User: Which surface does this nanobody cover on its target, a helix-hairpin-helix domain-containing protein from Ideonella?

Target: MKRRHWLVGCLACPVALCAAEATLEVNQANQAELEMLPGVGPALSEAILAERRRGGPFPDWRALQRRVKGLGPATARRLSQAGLRVNGVAY

Starting nanobody: EVQLVESGGGLVQAGGSLRLSCVASGIGANIDYMAWYRQPPGNERDWVATIEDDATLYADSVKGRFTVSRDNAKNTLYLQMNSLEPEDTATYYCWDIENKIWGQGTLVTVSS

In silico complex, binder last:
């Protein structure tokens, strides 16, 4: 097995759902992927998806936090540290 | 109450251009956080473009051809549509993200 092809991650999981090398784009994430983030339950994941459907993709973190309740600065930092991105950009 | 009225739609040949307008009116109306959607005949509404403050974002299908802008003095949002293709045929709606209000729509038909 070529360990150099696996820099980080969970061997039992899809690469997109693992560790620090895996990021999650908020504009493409499904509900299951969002809920794998720390502190994201069904209420927050549903709010993100509803606002994404209603108002379109989020252009930046400010838009995400403005449109979705519960995404204060501390939560945004925690989610970004866990891999969440808005158009590839960390908080 | 805020109201949105779209205009500028019409019939245009492929390769042509149109500019749509969306005028926001009413107490508290502004155009700071807006989006354009379109509904092709027989289909659901699809996101086209977003402008939130100075940040803009476009659907891949229109990127490079469509430009969103605003005139704050007139409380008017614009969508400049260039290099139009038959698949751009739809009713175009502006959407107020904060107030969650749709306009009535303006029909764009692109003939081949």

Expert: It covers a glycine- and proline-rich loop, including target Pro57 and Pro59, flanked by helices bearing Arg54, Arg66 and Arg67. Numbering runs sequentially along each chain, with no antibody scheme. Every structure and every effect on binding here is a prediction model's judgment rather than a measurement.

User: Each step alters the best design so far, the incumbent. What does Ala55Val do in CDR2, where the binder's alanine rests on target Pro59?

Expert: The modelled interaction gets weaker, and the variant has no reliable placement. Valine's branched side chain may be awkward so close to the loop.

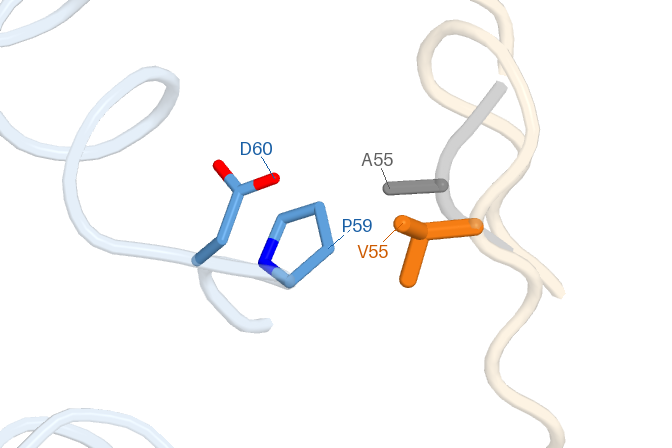
Ala55Val, with the old side chain gray, the new one orange, and target Pro59 and Asp60 blue. Dashes in these pictures mark polar contacts in a single prediction; the text goes by what most predictions agree on, which may be fewer bonds.

User: In CDR3, binder Ile97 lies against target Arg67. How does Ile97Leu fare?

Expert: Predicted binding weakens, leaving the pose uncertain. The two side chains are the same size, so the position of the branch probably matters.

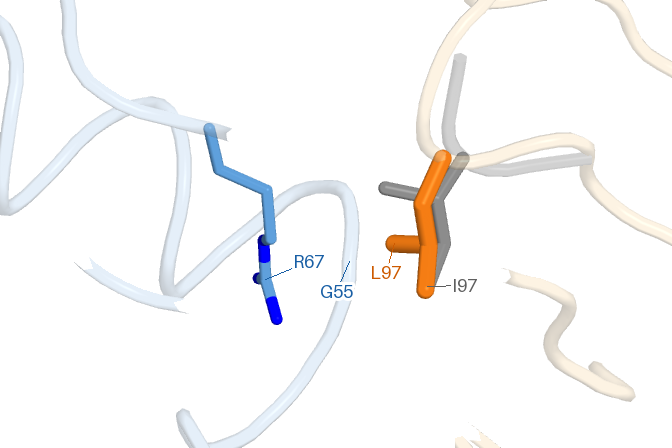
Ile97Leu with target Gly55 and Arg67.

User: And Thr50Asn, where the CDR2 threonine touches target Pro59?

Expert: The modelled interaction is about unchanged, so threonine stays. Asparagine hydrogen-bonds to the backbone of target Gly55 and Pro57, perhaps an even trade for the lost packing.

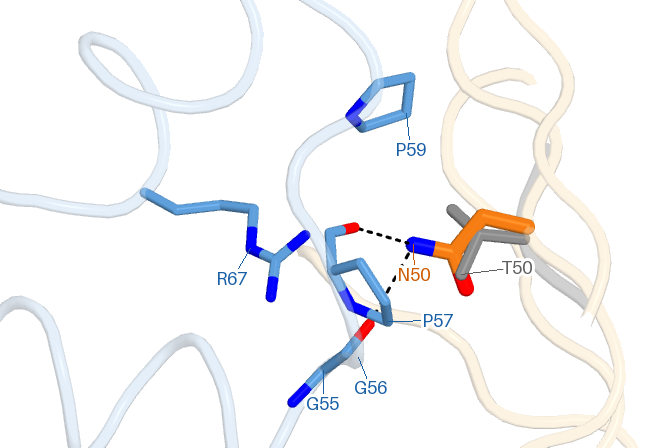
Thr50Asn with target Gly55, Pro57 and Pro59.

User: Binder Lys100 in CDR3 sits against target Arg54, positive beside positive. What about Lys100Asp?

Expert: The computed interaction gets weaker. Reversing the charge looks attractive on paper, and there is no trustworthy pose to explain the loss.

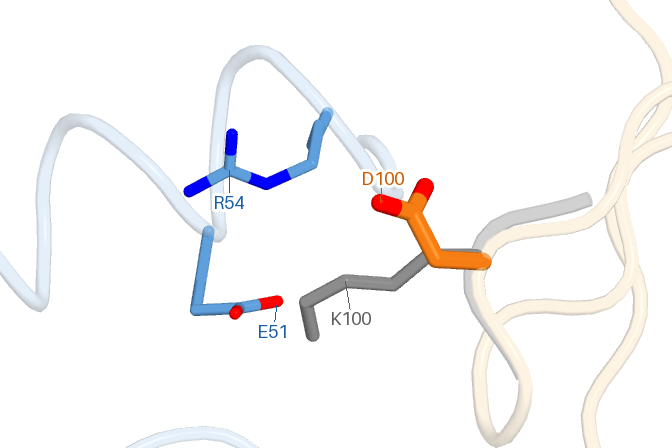
Lys100Asp overlaid on the earlier pose, with target Glu51 and Arg54.

User: Binder Leu57 in CDR2 covers target Pro57 and Pro59. What comes of Leu57Phe?

Expert: A weaker modelled interaction, with no clear docking position. Aromatic rings often suit prolines, but this one may be too bulky for the space.

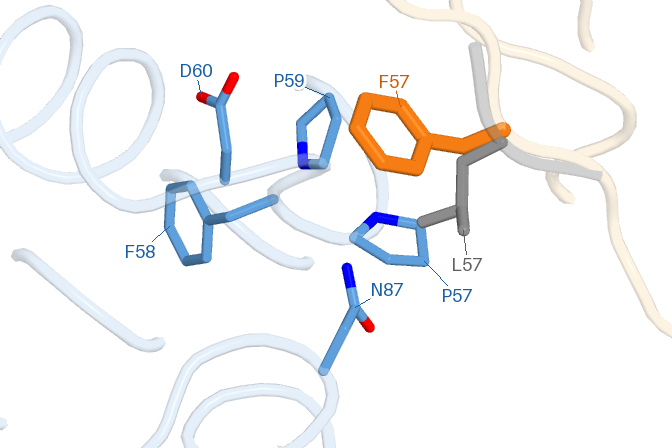
Leu57Phe overlaid on the earlier pose, with target Pro57, Phe58 and Pro59.

User: And Leu57Gly, at that same contact with the two prolines?

Expert: Predicted binding drops here too, and the placement is doubtful. Glycine has no side chain to cover the prolines, and it may also loosen the binder's backbone.

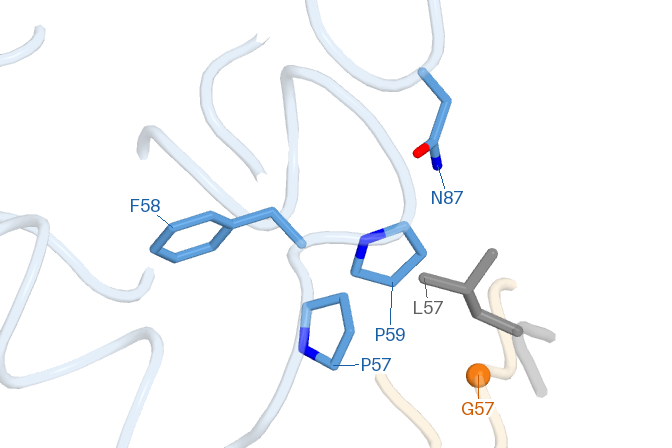
Leu57Gly with target Pro57, Pro59 and Asn87.

User: What if Thr50Asp replaces the threonine beside target Pro59?

Expert: The modelled interaction weakens, without a dependable pose. Unlike asparagine, aspartate cannot donate side-chain hydrogen bonds to backbone carbonyls, and burying its charge could be costly.

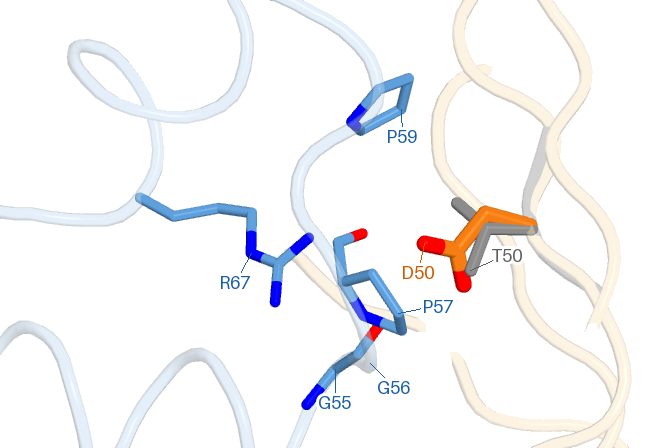
Thr50Asp overlaid on the earlier pose, with target Gly55, Pro57 and Pro59.

User: Binder Glu98 in CDR3 only grazes target Arg66. What happens with Glu98Asp?

Expert: The modelled interaction gets much stronger, and this becomes the incumbent. Asp98 forms a salt bridge with target Arg66. Binder Ile97 leaves target Arg67 to rest on Gly55 and make a backbone hydrogen bond to Arg54, while binder Leu57 reaches target Asn87. The shorter side chain seems to position the same charge better, letting CDR3 settle.

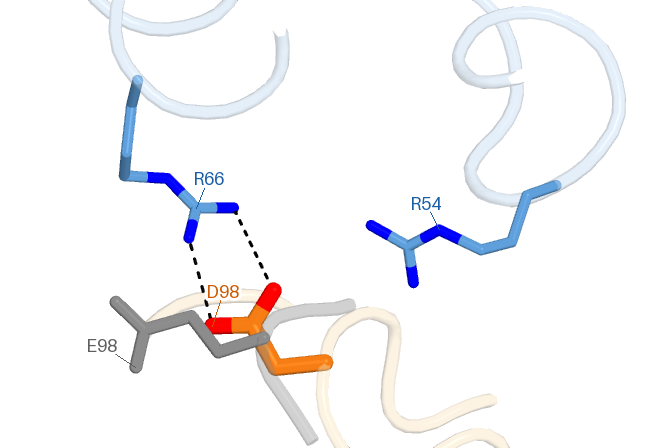
Glu98Asp with target Arg54 and Arg66.

User: With binder Ile97 now meeting target Arg54 and Gly55, how does Ile97Leu go?

Expert: Predicted binding is far weaker, and no convincing pose emerges. Isoleucine branches next to the backbone, which may help shape CDR3 in both settings.

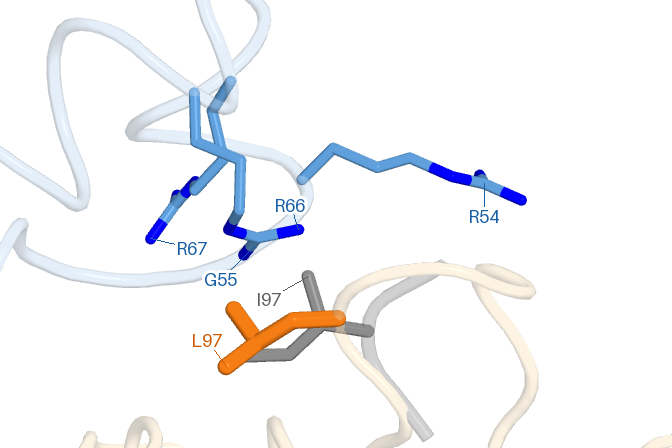
Ile97Leu with target Arg54, Gly55 and Arg67.

User: Binder Leu57 touches target Pro57, Pro59 and Asn87. What does Leu57Glu give?

Expert: A much weaker computed interaction, with an unresolved pose. Taken with phenylalanine and glycine, this suggests the spot prefers a medium-sized nonpolar side chain.

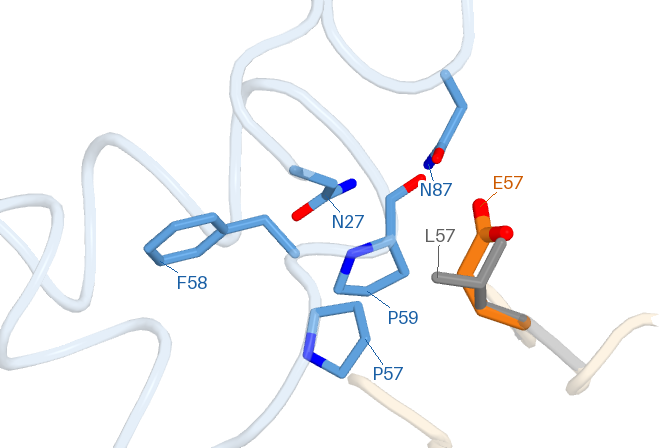
Leu57Glu overlaid on the earlier pose, with target Pro57, Pro59 and Asn87.

User: How about Asp98Asn, at the salt bridge to target Arg66?

Expert: The modelled interaction weakens sharply, and the binder cannot be placed reliably. Asparagine keeps roughly the shape but drops the charge, which points to the charge as the important feature.

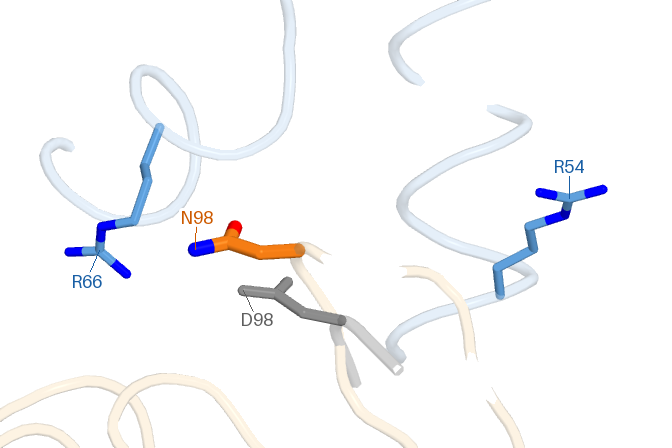
Asp98Asn with target Arg54 and Arg66.

User: Binder Trp95 in CDR3 hydrogen-bonds to the backbone of target Arg54. What follows from Trp95Tyr?

Expert: The modelled interaction gets stronger, so Tyr95 joins Asp98 in the incumbent. Tyrosine bonds to the backbone of that same arginine. Its smaller ring may fit more easily, but the contacts do not explain the gain.

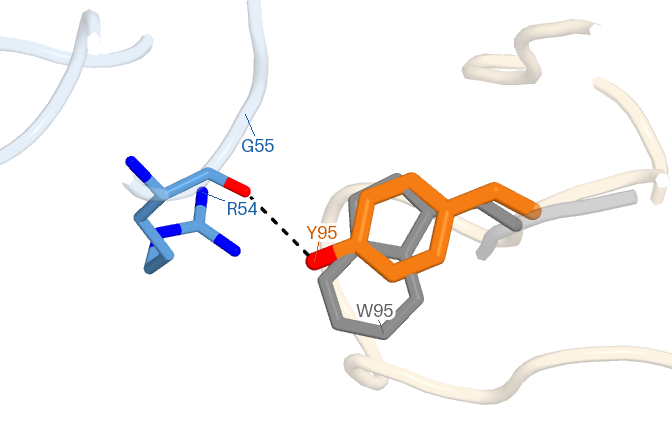
Trp95Tyr with target Arg54 and Gly55.

User: And Asp98Lys, swapping the aspartate paired with target Arg66?

Expert: Predicted binding falls steeply, with no credible pose. Lysine presumably turns attraction to the arginine into repulsion.

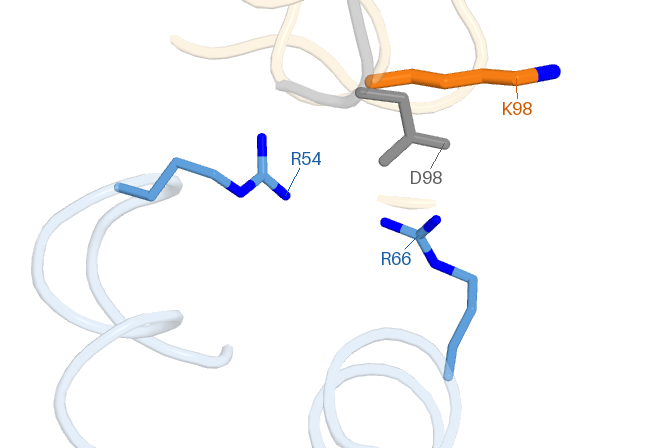
Asp98Lys overlaid on the earlier pose, with target Arg54 and Arg66.

User: In CDR1, binder Tyr33 leans on target Arg66. What does Tyr33Val do?

Expert: It leaves the modelled interaction much weaker and the arrangement uncertain. Valine is probably too short to replace the broad ring against the arginine.

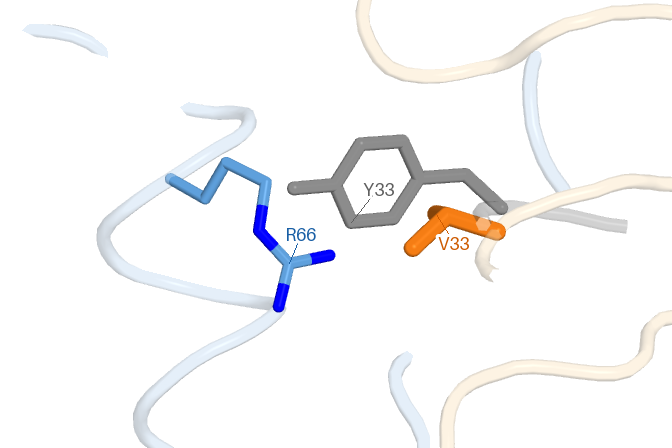
Tyr33Val with target Arg66.

User: Binder Glu52 in CDR2 touches target Pro59 and forms salt bridges with Arg66 and Arg67. What about Glu52Gln?

Expert: The computed interaction gets far weaker, and no pose can be trusted. Glutamine has similar reach but is neutral, so losing both salt bridges is the likely cause.

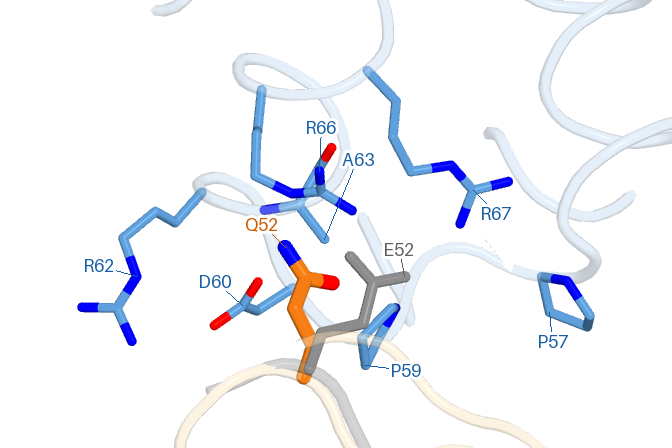
Glu52Gln overlaid on the earlier pose, with target Pro59, Arg66 and Arg67.

User: And Glu52Phe, replacing that glutamate between the two arginines?

Expert: Again the modelled interaction is much weaker. The ring contacts target Pro59, Asp60, Arg62, Ala63 and Arg66, and binder Tyr33 gains contacts with target Pro59, Ala63 and Arg67. However, binder Ala55 comes off the loop and binder Leu57 loses target Asn87. The added packing apparently cannot make up for the charge pairs.

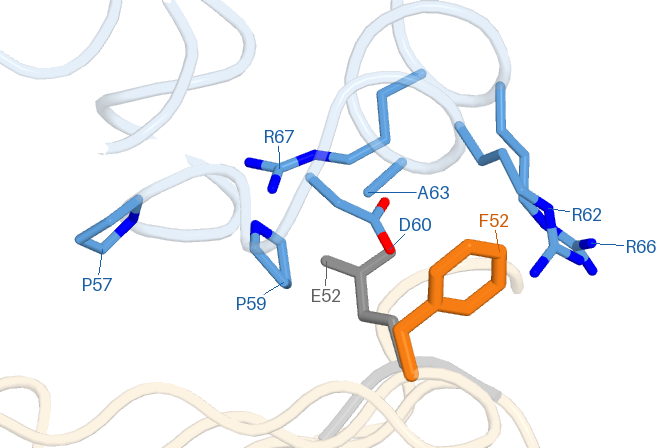
Glu52Phe with target Pro59, Asp60, Arg62, Ala63 and Arg66.

User: What is the effect of Thr50Gly, where threonine meets target Pro59?

Expert: Predicted binding weakens greatly. Glycine makes no lasting contact, and the interface shifts: binder framework residues Tyr37 and Trp47 gain contacts around target Gly56, while binder Tyr95 loses its hydrogen bond, Ala55 loses target Asp60, and Leu57 loses target Asn87. A small neutral side chain here may keep the binder seated.

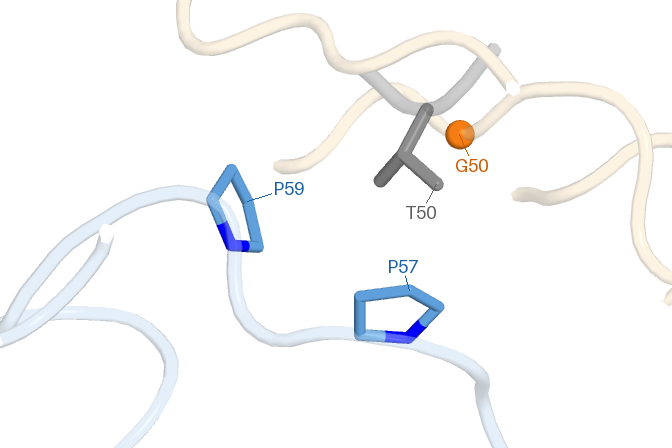
Thr50Gly with target Pro57 and Pro59.

User: Binder Lys100 still lies against the like-charged target Arg54. How does Lys100Asn turn out?

Expert: The modelled interaction strengthens, and the swap enters the incumbent. Asn100 hardly brushes target Arg54, but binder Tyr95 gains another hydrogen bond to that arginine, and binder Ile97 regains target Arg67. Relief of repulsion may contribute, though aspartate's loss in the starting design suggests that charge is not the whole explanation.

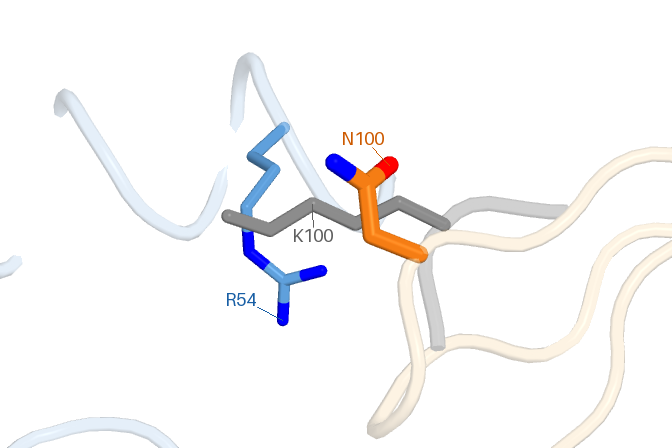
Lys100Asn with target Arg54.

User: Binder Ala55 now contacts target Pro59 and Asp60. What does Ala55Val do in this setting?

Expert: The modelled interaction gets much weaker, so alanine stays. Valine touches the same two residues, so the contacts give no explanation, though crowding would fit both steps with this swap.

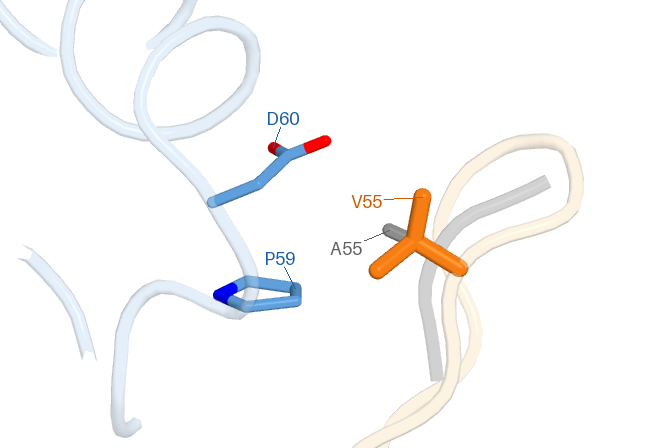
Ala55Val with target Pro59 and Asp60.

User: Which design comes out best overall?

Expert: The one carrying Trp95Tyr+Glu98Asp+Lys100Asn, all in CDR3. Its modelled interaction is far stronger than the starting design's, and its interface is predicted with confidence.

Final nanobody: EVQLVESGGGLVQAGGSLRLSCVASGIGANIDYMAWYRQPPGNERDWVATIEDDATLYADSVKGRFTVSRDNAKNTLYLQMNSLEPEDTATYYCYDIDNNIWGQGTLVTVSS

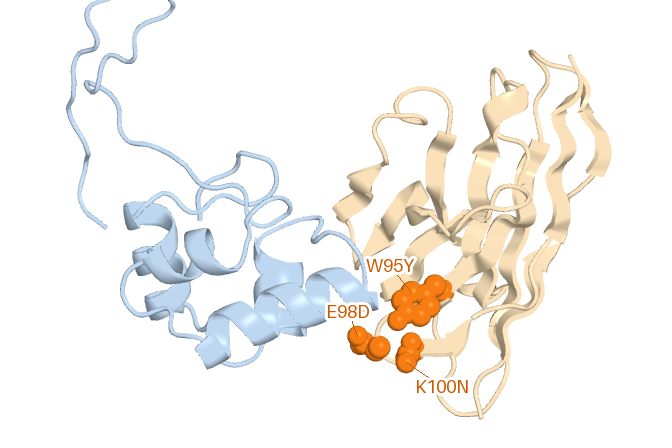
The whole final complex, with the target pale blue, the binder pale orange and the side chains that differ from the start as orange spheres.

User: So what does this target want from a binder?

Expert: The predictions favor well-placed acids facing its arginines. Binder Glu52 pairs with target Arg66 and Arg67, and the short Asp98 pairs with Arg66. Binder Asp53 also bridges to target Arg62 in the final model, though no swap tests it.

Over the target's proline loop, they favor a close fit from the binder: little Ala55, nonpolar Leu57, and neutral threonine or asparagine at position 50. Binder Tyr33 supplies a ring against target Arg66. Near target Arg54, the preferred binder residues are hydrogen-bonding Tyr95, beta-branched Ile97 and uncharged Asn100.

The predictions disfavor removing the negative charge at binder positions 52 or 98, enlarging 55, reshaping 57 or 97, and trimming 33 or 50. They also disfavor the acids tried at 50, 57 and 100, so even on this arginine-rich surface, negative charge appears to help only in particular places.